# Mutating a nanobody against a nuclear transport factor 2 family protein

Target, a nuclear transport factor 2 family protein from Microbacterium: MRVVVESLLAEQAALLRRGEVRALAARYSADAQIVHSGGVAAGRDEIEAVFAAQFAEGVVLESLNEVGRGDDCVNYRAVLTVGGARIAVAGTFVLRDGEIWRHTTIVTTDS

Starting binder, a nanobody of 113 residues: DVQLQASGGGSVQAGGSLRLSCVASQNISNFYMMGWYRQVPGSQRERVALILIDVPIYAGSVEGRFTISRDNAKNSIYLQMNNLKPEDSAVYYCRAYKRGSYWGQGTQVTVSS

A model of the two together, with the target as the first chain:
Amino acid sequence: MRVVVESLLAEQAALLRRGEVRALAARYSADAQIVHSGGVAAGRDEIEAVFAAQFAEGVVLESLNEVGRGDDCVNYRAVLTVGGARIAVAGTFVLRDGEIWRHTTIVTTDS
Amino acid sequence: DVQLQASGGGSVQAGGSLRLSCVASQNISNFYMMGWYRQVPGSQRERVALILIDVPIYAGSVEGRFTISRDNAKNSIYLQMNNLKPEDSAVYYCRAYKRGSYWGQGTQVTVSS
Repeated sequence: MRVVVESLLAEQAALLRRGEVRALAARYSADAQIVHSGGVAAGRDEIEAVFAAQFAEGVVLESLNEVGRGDDCVNYRAVLTVGGARIAVAGTFVLRDGEIWRHTTIVTTDS
Repeated sequence: DVQLQASGGGSVQAGGSLRLSCVASQNISNFYMMGWYRQVPGSQRERVALILIDVPIYAGSVEGRFTISRDNAKNSIYLQMNNLKPEDSAVYYCRAYKRGSYWGQGTQVTVSS
């Protein structure tokens, strides 16, 4: 199924909440990257491993809100919880050919 | 494959301290999550402490007593364990995530009353 900016975040949140690790990774292009504060997950296998790790460790998506949108990109803020801790992040999804091509995220101080 | 080598276990009296070390065979700067787990015979491994990206997270039973840290220059993560209790006795394992999940060999911690 093709990824589009209009439903990107709603579908991402639904898959994250269900722990649909393979389905999450399938939304990314074969040459996609998740660039985060600790490094880079490159390609679908590494991206699947990021989501598998989050699910295995009980990371829960508390909120995922759009803060800006272009024709092929979406800026968001999210809150994750794990073991009673809250982690605030901001990020961007960039789409190409109906797939997520680049995904950036950074831990913020805004809870 | 990433190999993890845990060390620093031992026997201490209650109230004592130990520092566990876990050295990775590769650069850890790109690891998404790393952590410490422990296991008592007959039970499942339980999470003790986790670094998610660069945020430390602790089990409630160890919060305030244990500190997880990372030293990228030494490809190592650590668990500083203070004010140890007999219920902290277990085999401790380090774990890391990159292209899959990797476990270190366990290191035994024994805390006497």

The site spans a target helix bearing Ala53, Gln54 and Glu57, a loop around Ser37, and hydrophobic strand residues including Leu80, Val82, Ile87 and Val107. The binder's CDR1 and CDR3 meet the helix, its CDR2 reaches the strands, and its framework residues Tyr37 and Arg47 engage target Glu57. Numbering is sequential along each chain, not an antibody scheme. All structures and outcomes here are computed predictions, with nothing measured at the bench.

Each mutant is compared with its parent, the best design so far.

## Y97Q

Y97Q, in CDR3, makes the modelled interaction weaker. Binder Tyr97 lies against target Ala53 and Glu57 and hydrogen-bonds to the latter. Glutamine keeps only the Ala53 contact, and binder Leu52 also loses target Ile87. The ring probably supplies both surface and reach toward the carboxylate.

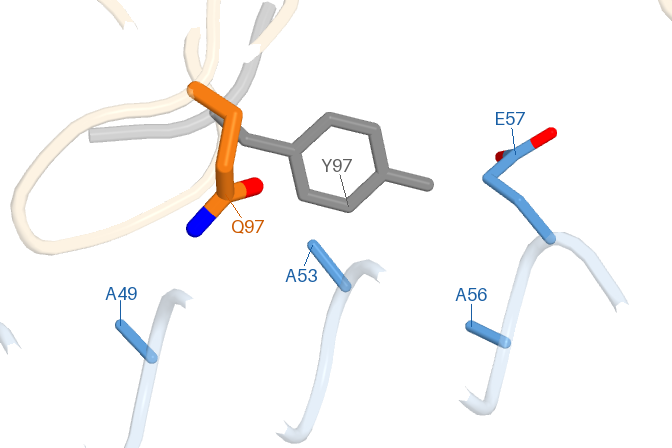
Y97Q near target Ala53 and Glu57, with the old side chain in gray, the new one in orange and target residues in blue. Dashes in these pictures mark polar contacts in a single prediction; only those that persist from model to model count as bonds in the text.

## L50Y

The CDR2 mutation L50Y gives a poorer predicted binder. Binder Leu50 rests against target Glu57, whereas the tyrosine mutant cannot be placed reliably. The larger ring may crowd the side chains gathered around that glutamate.

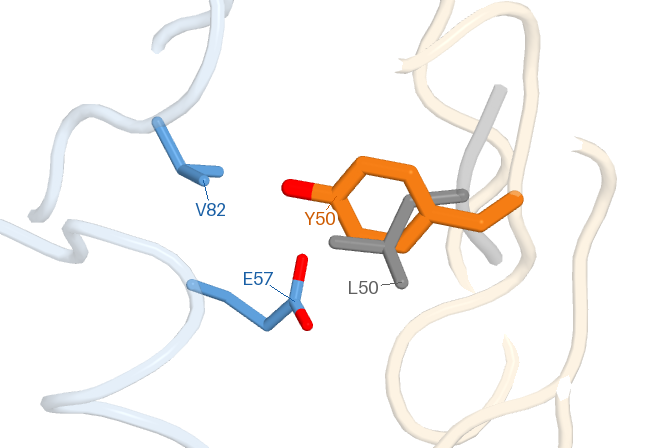
L50Y with target Glu57 and Val82.

## D54Y

D54Y, also in CDR2, scores below the parent. Binder Asp54 only grazes target Val107, while tyrosine settles against target Ser37 and Gly38. The contacts do not explain the decline, but they show that added packing need not help.

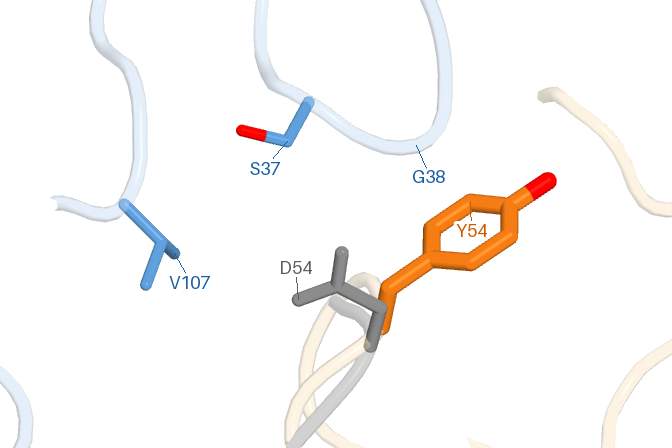
D54Y with target Ser37, Gly38 and Val107.

## L52Y

With L52Y in CDR2, the modelled interaction gets stronger, and this mutant becomes the parent. Binder Leu52 contacts target Ile87 alone. Tyrosine keeps that contact, extends to target Gln54, Val59, Leu80 and Val82, and hydrogen-bonds to Gln54. Binder Met33 also gains contact with Gln54.

Tyrosine seems to suit this junction of helix and strands because its ring covers nonpolar side chains while its hydroxyl finds a polar partner.

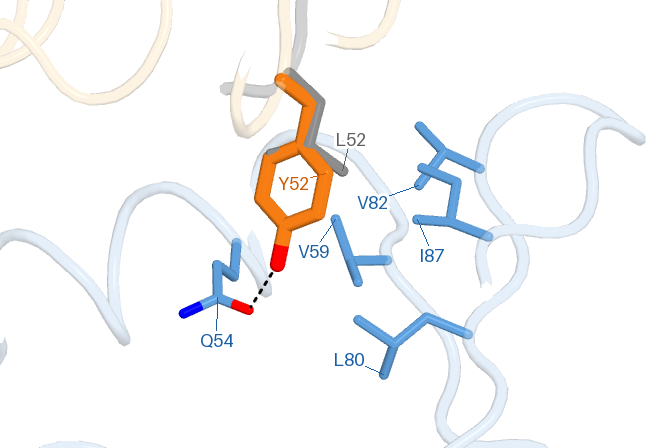
L52Y among target Gln54, Val59, Leu80, Val82 and Ile87.

## Y32L and Y52A

Together, Y32L in CDR1 and Y52A are predicted to destabilize the complex greatly. Binder Leu32 retains the tyrosine's contacts with target His36 and Val50, exchanging Ala53 for Gln54. Binder Ala52 holds none of Tyr52's partners. The vacated space at 52 is a likely cause, although the pair does not separate the two effects.

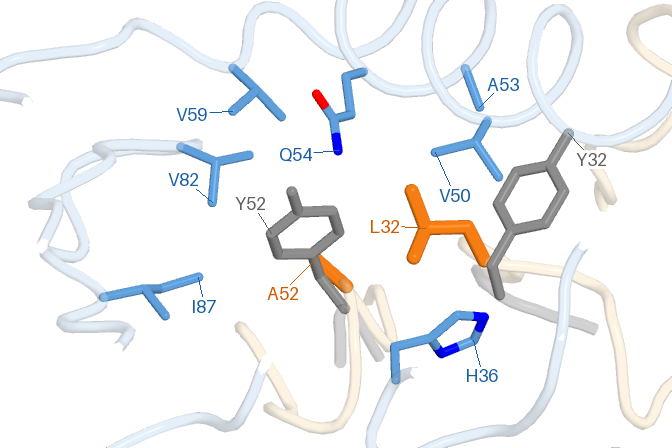
Y32L and Y52A with target His36, Val50, Gln54, Val59 and Ile87.

## Y52T

Y52T scores far below the parent. Threonine makes no lasting contact with the target, so the hydrophobic packing and the hydrogen bond to target Gln54 disappear, as does binder Met33's contact with Gln54. A hydroxyl on so short a side chain apparently cannot stand in for tyrosine.

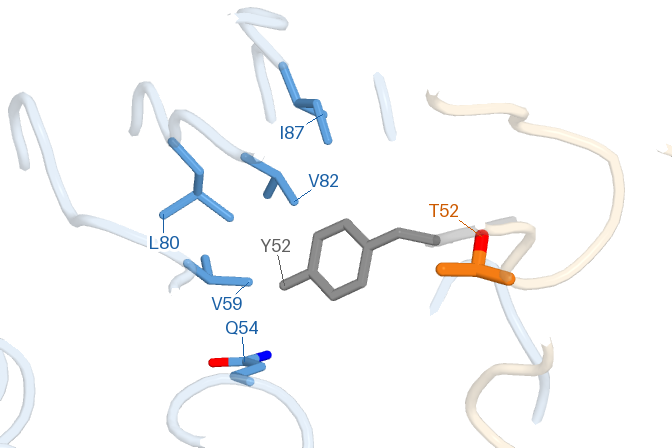
Y52T with target Gln54, Val59, Leu80, Val82 and Ile87.

## S29G and I53V

Combining S29G in CDR1 with I53V in CDR2 is predicted to be neutral, and the parent stays. Binder position 29 skims target Gly38 and Gly39 either way. At binder position 53, valine contacts target Ser37 where isoleucine contacts Val107. Binder Asp54 loses its hydrogen bond to Ser37, and binder Met33 its contact with target Gln54. These changes may be minor or may offset one another.

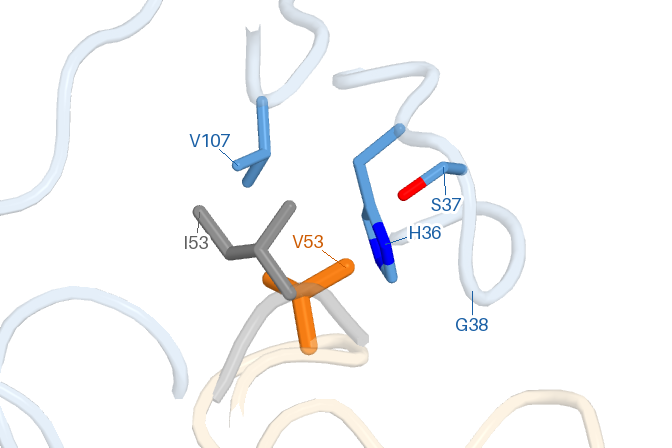
I53V with target His36, Ser37, Gly38 and Val107.

## Y52E and D54N

The mutant carrying Y52E and D54N is a much poorer predicted binder. In the parent, Tyr52 fills the hydrophobic patch and Asp54 hydrogen-bonds to target Ser37. The mutant's placement is too uncertain to read new contacts, and this pair alone cannot show which mutation is responsible.

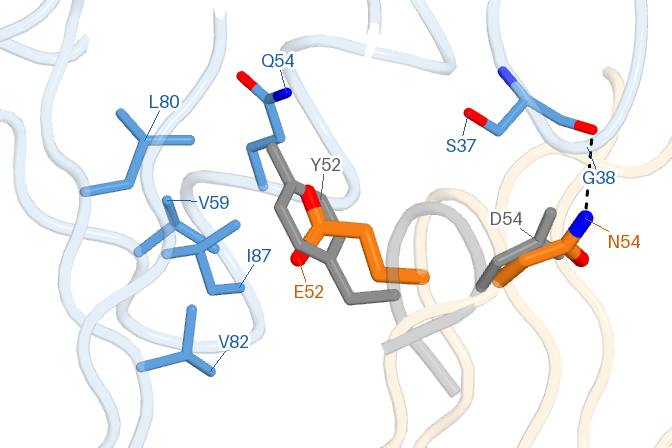
Y52E and D54N with target Ser37, Gln54, Val59, Leu80 and Ile87.

## Y52E

On its own, Y52E is predicted to be strongly deleterious. Again no dependable arrangement emerges, so the glutamate is enough to account for the preceding result. It removes the ring and would bring a charge among target Val59, Leu80 and Ile87, where shedding water is probably costly.

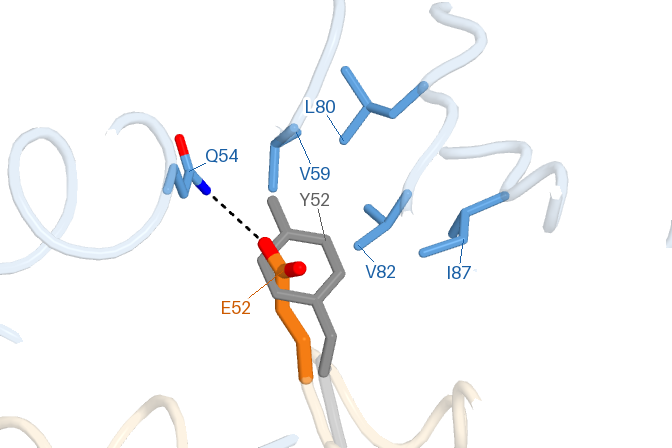
Y52E with target Gln54, Val59, Leu80, Val82 and Ile87.

## I53M

I53M is predicted to stabilize the complex and joins L52Y in the parent. Binder Ile53 contacts target Val107, and methionine adds target Ser37 and Val89, although binder Asp54 gives up its hydrogen bond to Ser37. The longer, flexible chain plausibly reaches strand surface that the branched isoleucine and valine cannot.

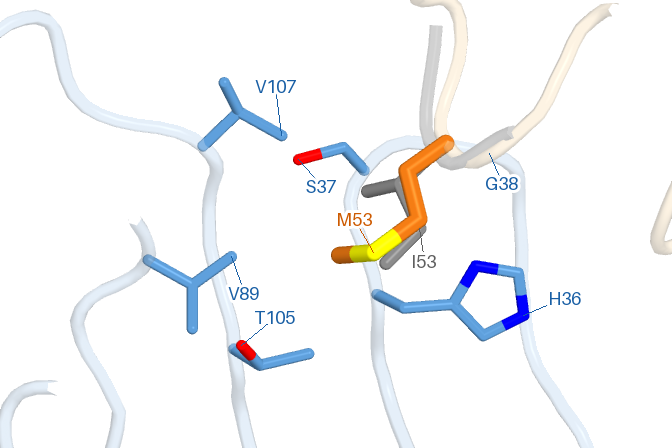
I53M with target Ser37, Val89, Thr105 and Val107.

## Y97E

Y97E weakens the modelled interaction. Like glutamine, glutamate keeps target Ala53 but loses the packing and hydrogen bond with target Glu57. Elsewhere, binder Met53 and Asp54 pick up target Thr105 and Ser37, while binder Tyr52 and Ile57 lose target Leu80 and Ala85. Since uncharged glutamine also scores below its parent, losing tyrosine's hold on Glu57 is a likelier shared cause than repulsion.

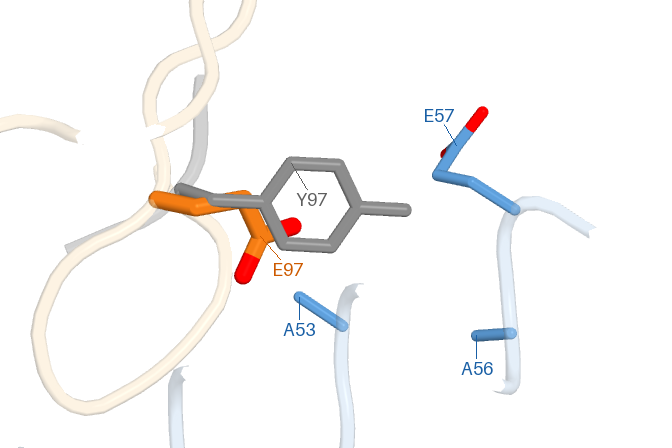
Y97E with target Ala53, Ala56 and Glu57.

## L50E

L50E yields a far poorer predicted binder. Where leucine offers nonpolar contact, glutamate puts a negative charge beside target Glu57. Binder Arg47 loses its hydrogen bond to the Glu57 backbone, and binder Arg99 its packing against target Glu46. New contacts from binder Tyr52 to target Val82 and binder Asp54 to target Ser37 do not compensate. Repulsion probably unsettles the network around Glu57.

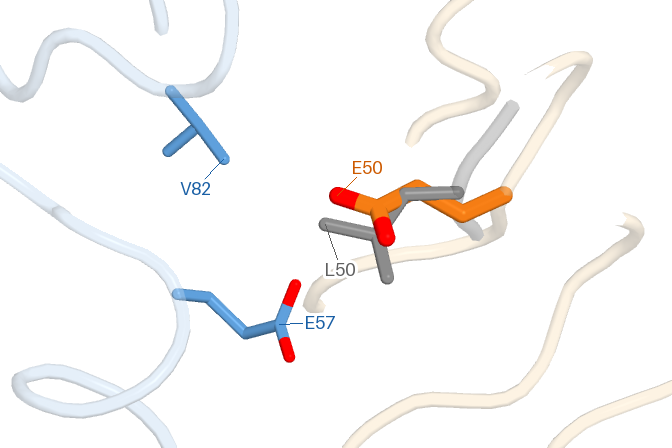
L50E with target Glu57 and Val82.

## Y52K

With Y52K, the modelled interaction gets much weaker. Tyrosine's contacts with target Gln54, Val59, Leu80 and Ile87 give way to an ill-defined binding geometry. Both charges and both small residues fare badly here, suggesting a need for a large, uncharged side chain.

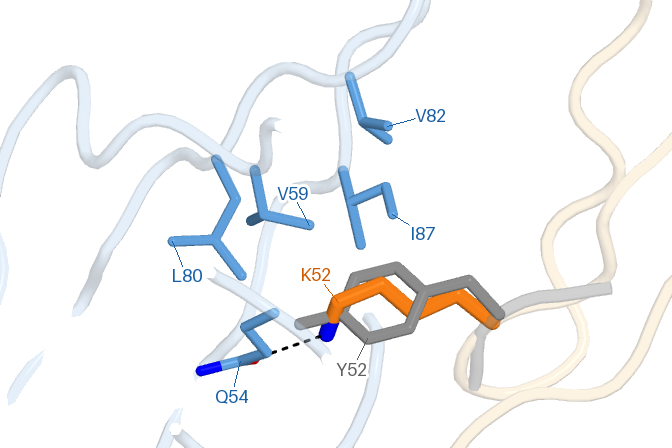
Y52K with target Gln54, Val59, Leu80, Val82 and Ile87.

## Y58Q

Y58Q, in CDR2, scores about level with the parent and is not kept. Both side chains only brush target Gly83, so this position appears peripheral.

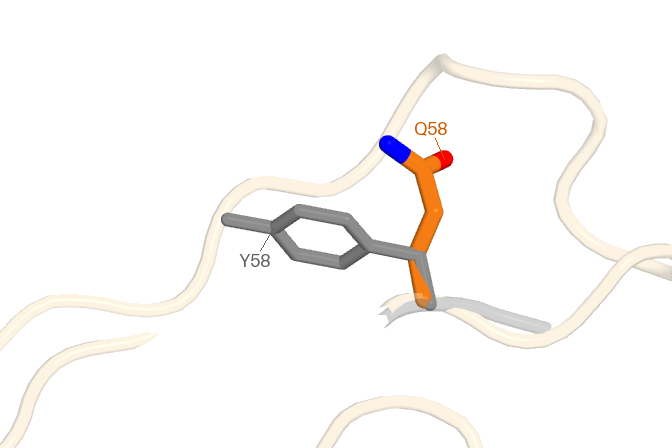
Y58Q, with no target residue near enough to be drawn.

## D54N and K98Y

D54N with the CDR3 mutation K98Y is predicted to be beneficial, and both pass into the parent. Binder Asp54 sits loosely by target Ser37 and Gly38, whereas asparagine hydrogen-bonds to the Ser37 backbone. Its amide can donate a hydrogen bond, unlike a carboxylate, which may suit this loop. Binder position 98 trades a glancing contact with target Ala49 for one with Glu46. Neither mutation is tested alone, so the gain belongs to the pair.

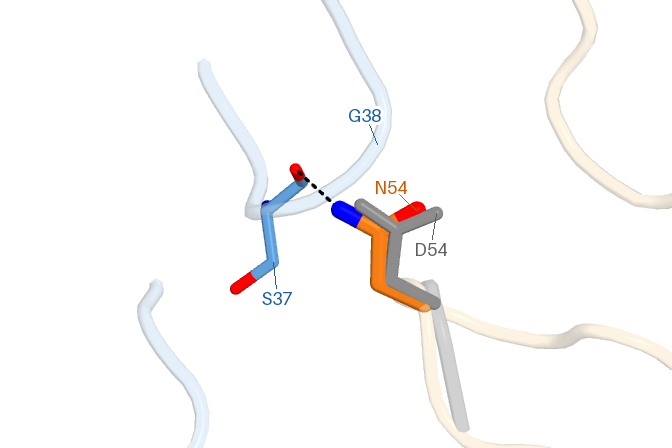
D54N with target Ser37 and Gly38.

## I57N and R99L

The mutant with I57N in CDR2 and R99L in CDR3 scores below the parent. Binder Asn57 keeps target Ala85 but replaces isoleucine's packing against target Val82 with a hydrogen bond to its backbone. Binder Leu99 touches target Asp45 and Glu46 but cannot form arginine's salt bridge to Glu46. Binder Tyr52 gains packing with target Gln54, while binder Tyr37 loses it with target Glu57. A polar residue on nonpolar surface, a nonpolar residue beside acids, or both could explain the decline.

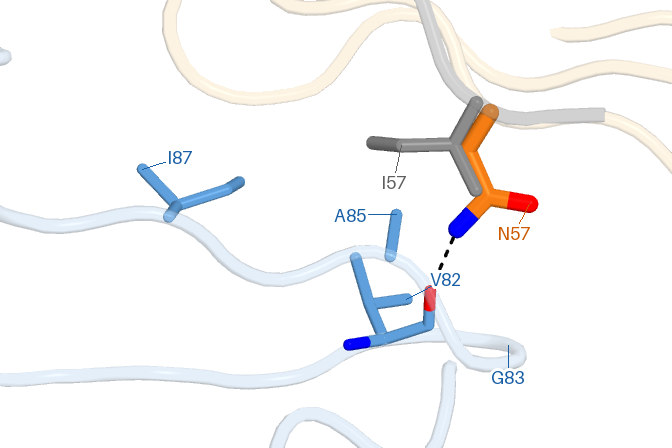
I57N with target Val82, Gly83, Ala85 and Ile87.

## R95F

R95F, in CDR3, is predicted to destabilize the complex severely. Binder Arg95 forms a salt bridge with target Glu57, which phenylalanine hardly reaches. Binder Tyr37 and Leu50 also lose their packing against Glu57, and binder Met33 against target Gln54, though binder Tyr97 gains target Ala49. The arginine appears both to balance the charge and to organize its neighbors.

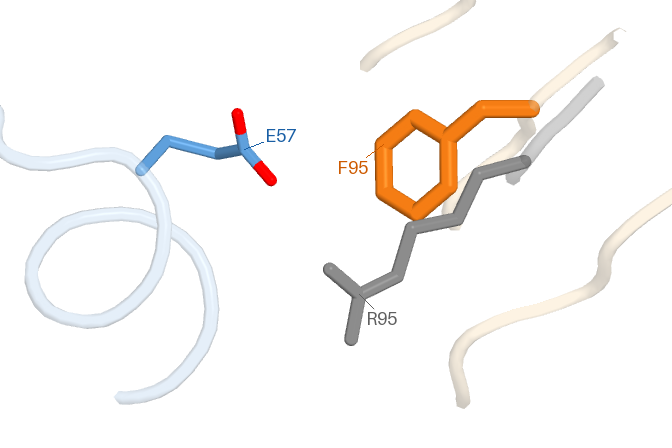
R95F with target Glu57.

## The final design

The best design carries L52Y, I53M, D54N and K98Y: DVQLQASGGGSVQAGGSLRLSCVASQNISNFYMMGWYRQVPGSQRERVALIYMNVPIYAGSVEGRFTISRDNAKNSIYLQMNNLKPEDSAVYYCRAYYRGSYWGQGTQVTVSS

It is a far better predicted binder than the start, and its interface is modelled with confidence.

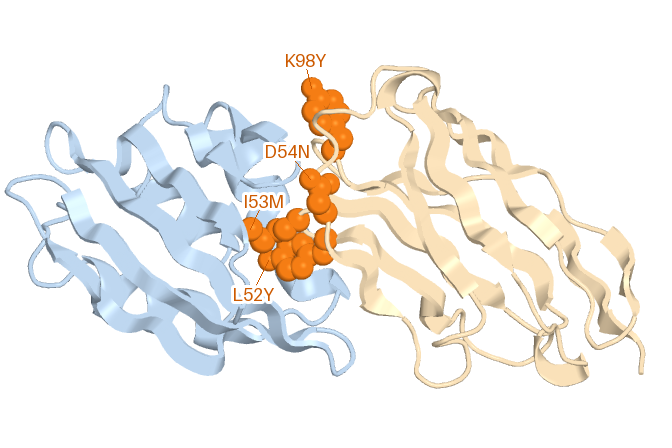
The final complex, with the target in pale blue, the binder in pale orange and the mutated side chains as orange spheres.

## What this target wants from a binder

The predictions favor surrounding target Glu57 with positive charges and hydrogen-bond donors. Binder Arg47 and Arg95 supply salt bridges, Tyr37 and Tyr97 supply hydrogen bonds, and Met33 and Leu50 add nonpolar contact. Further along the helix, binder Tyr32 covers target Val50 and Gln54, and binder Arg99 pairs with target Glu46.

Over the strands, they favor hydrophobic side chains with enough reach. Binder Tyr52 links target Gln54 to Val59, Leu80 and Ile87, and binder Met53 extends over target Val89, Thr105 and Val107, with binder Val55 and Ile57 alongside. Binder Asn54, at the Ser37 loop, is favored in combination with Tyr98.

In the binder, the predictions argue against small or charged residues at 52, glutamate or a bulky ring at 50, tyrosine at 54, giving up Arg95 or Tyr97, and pairing I57N with R99L.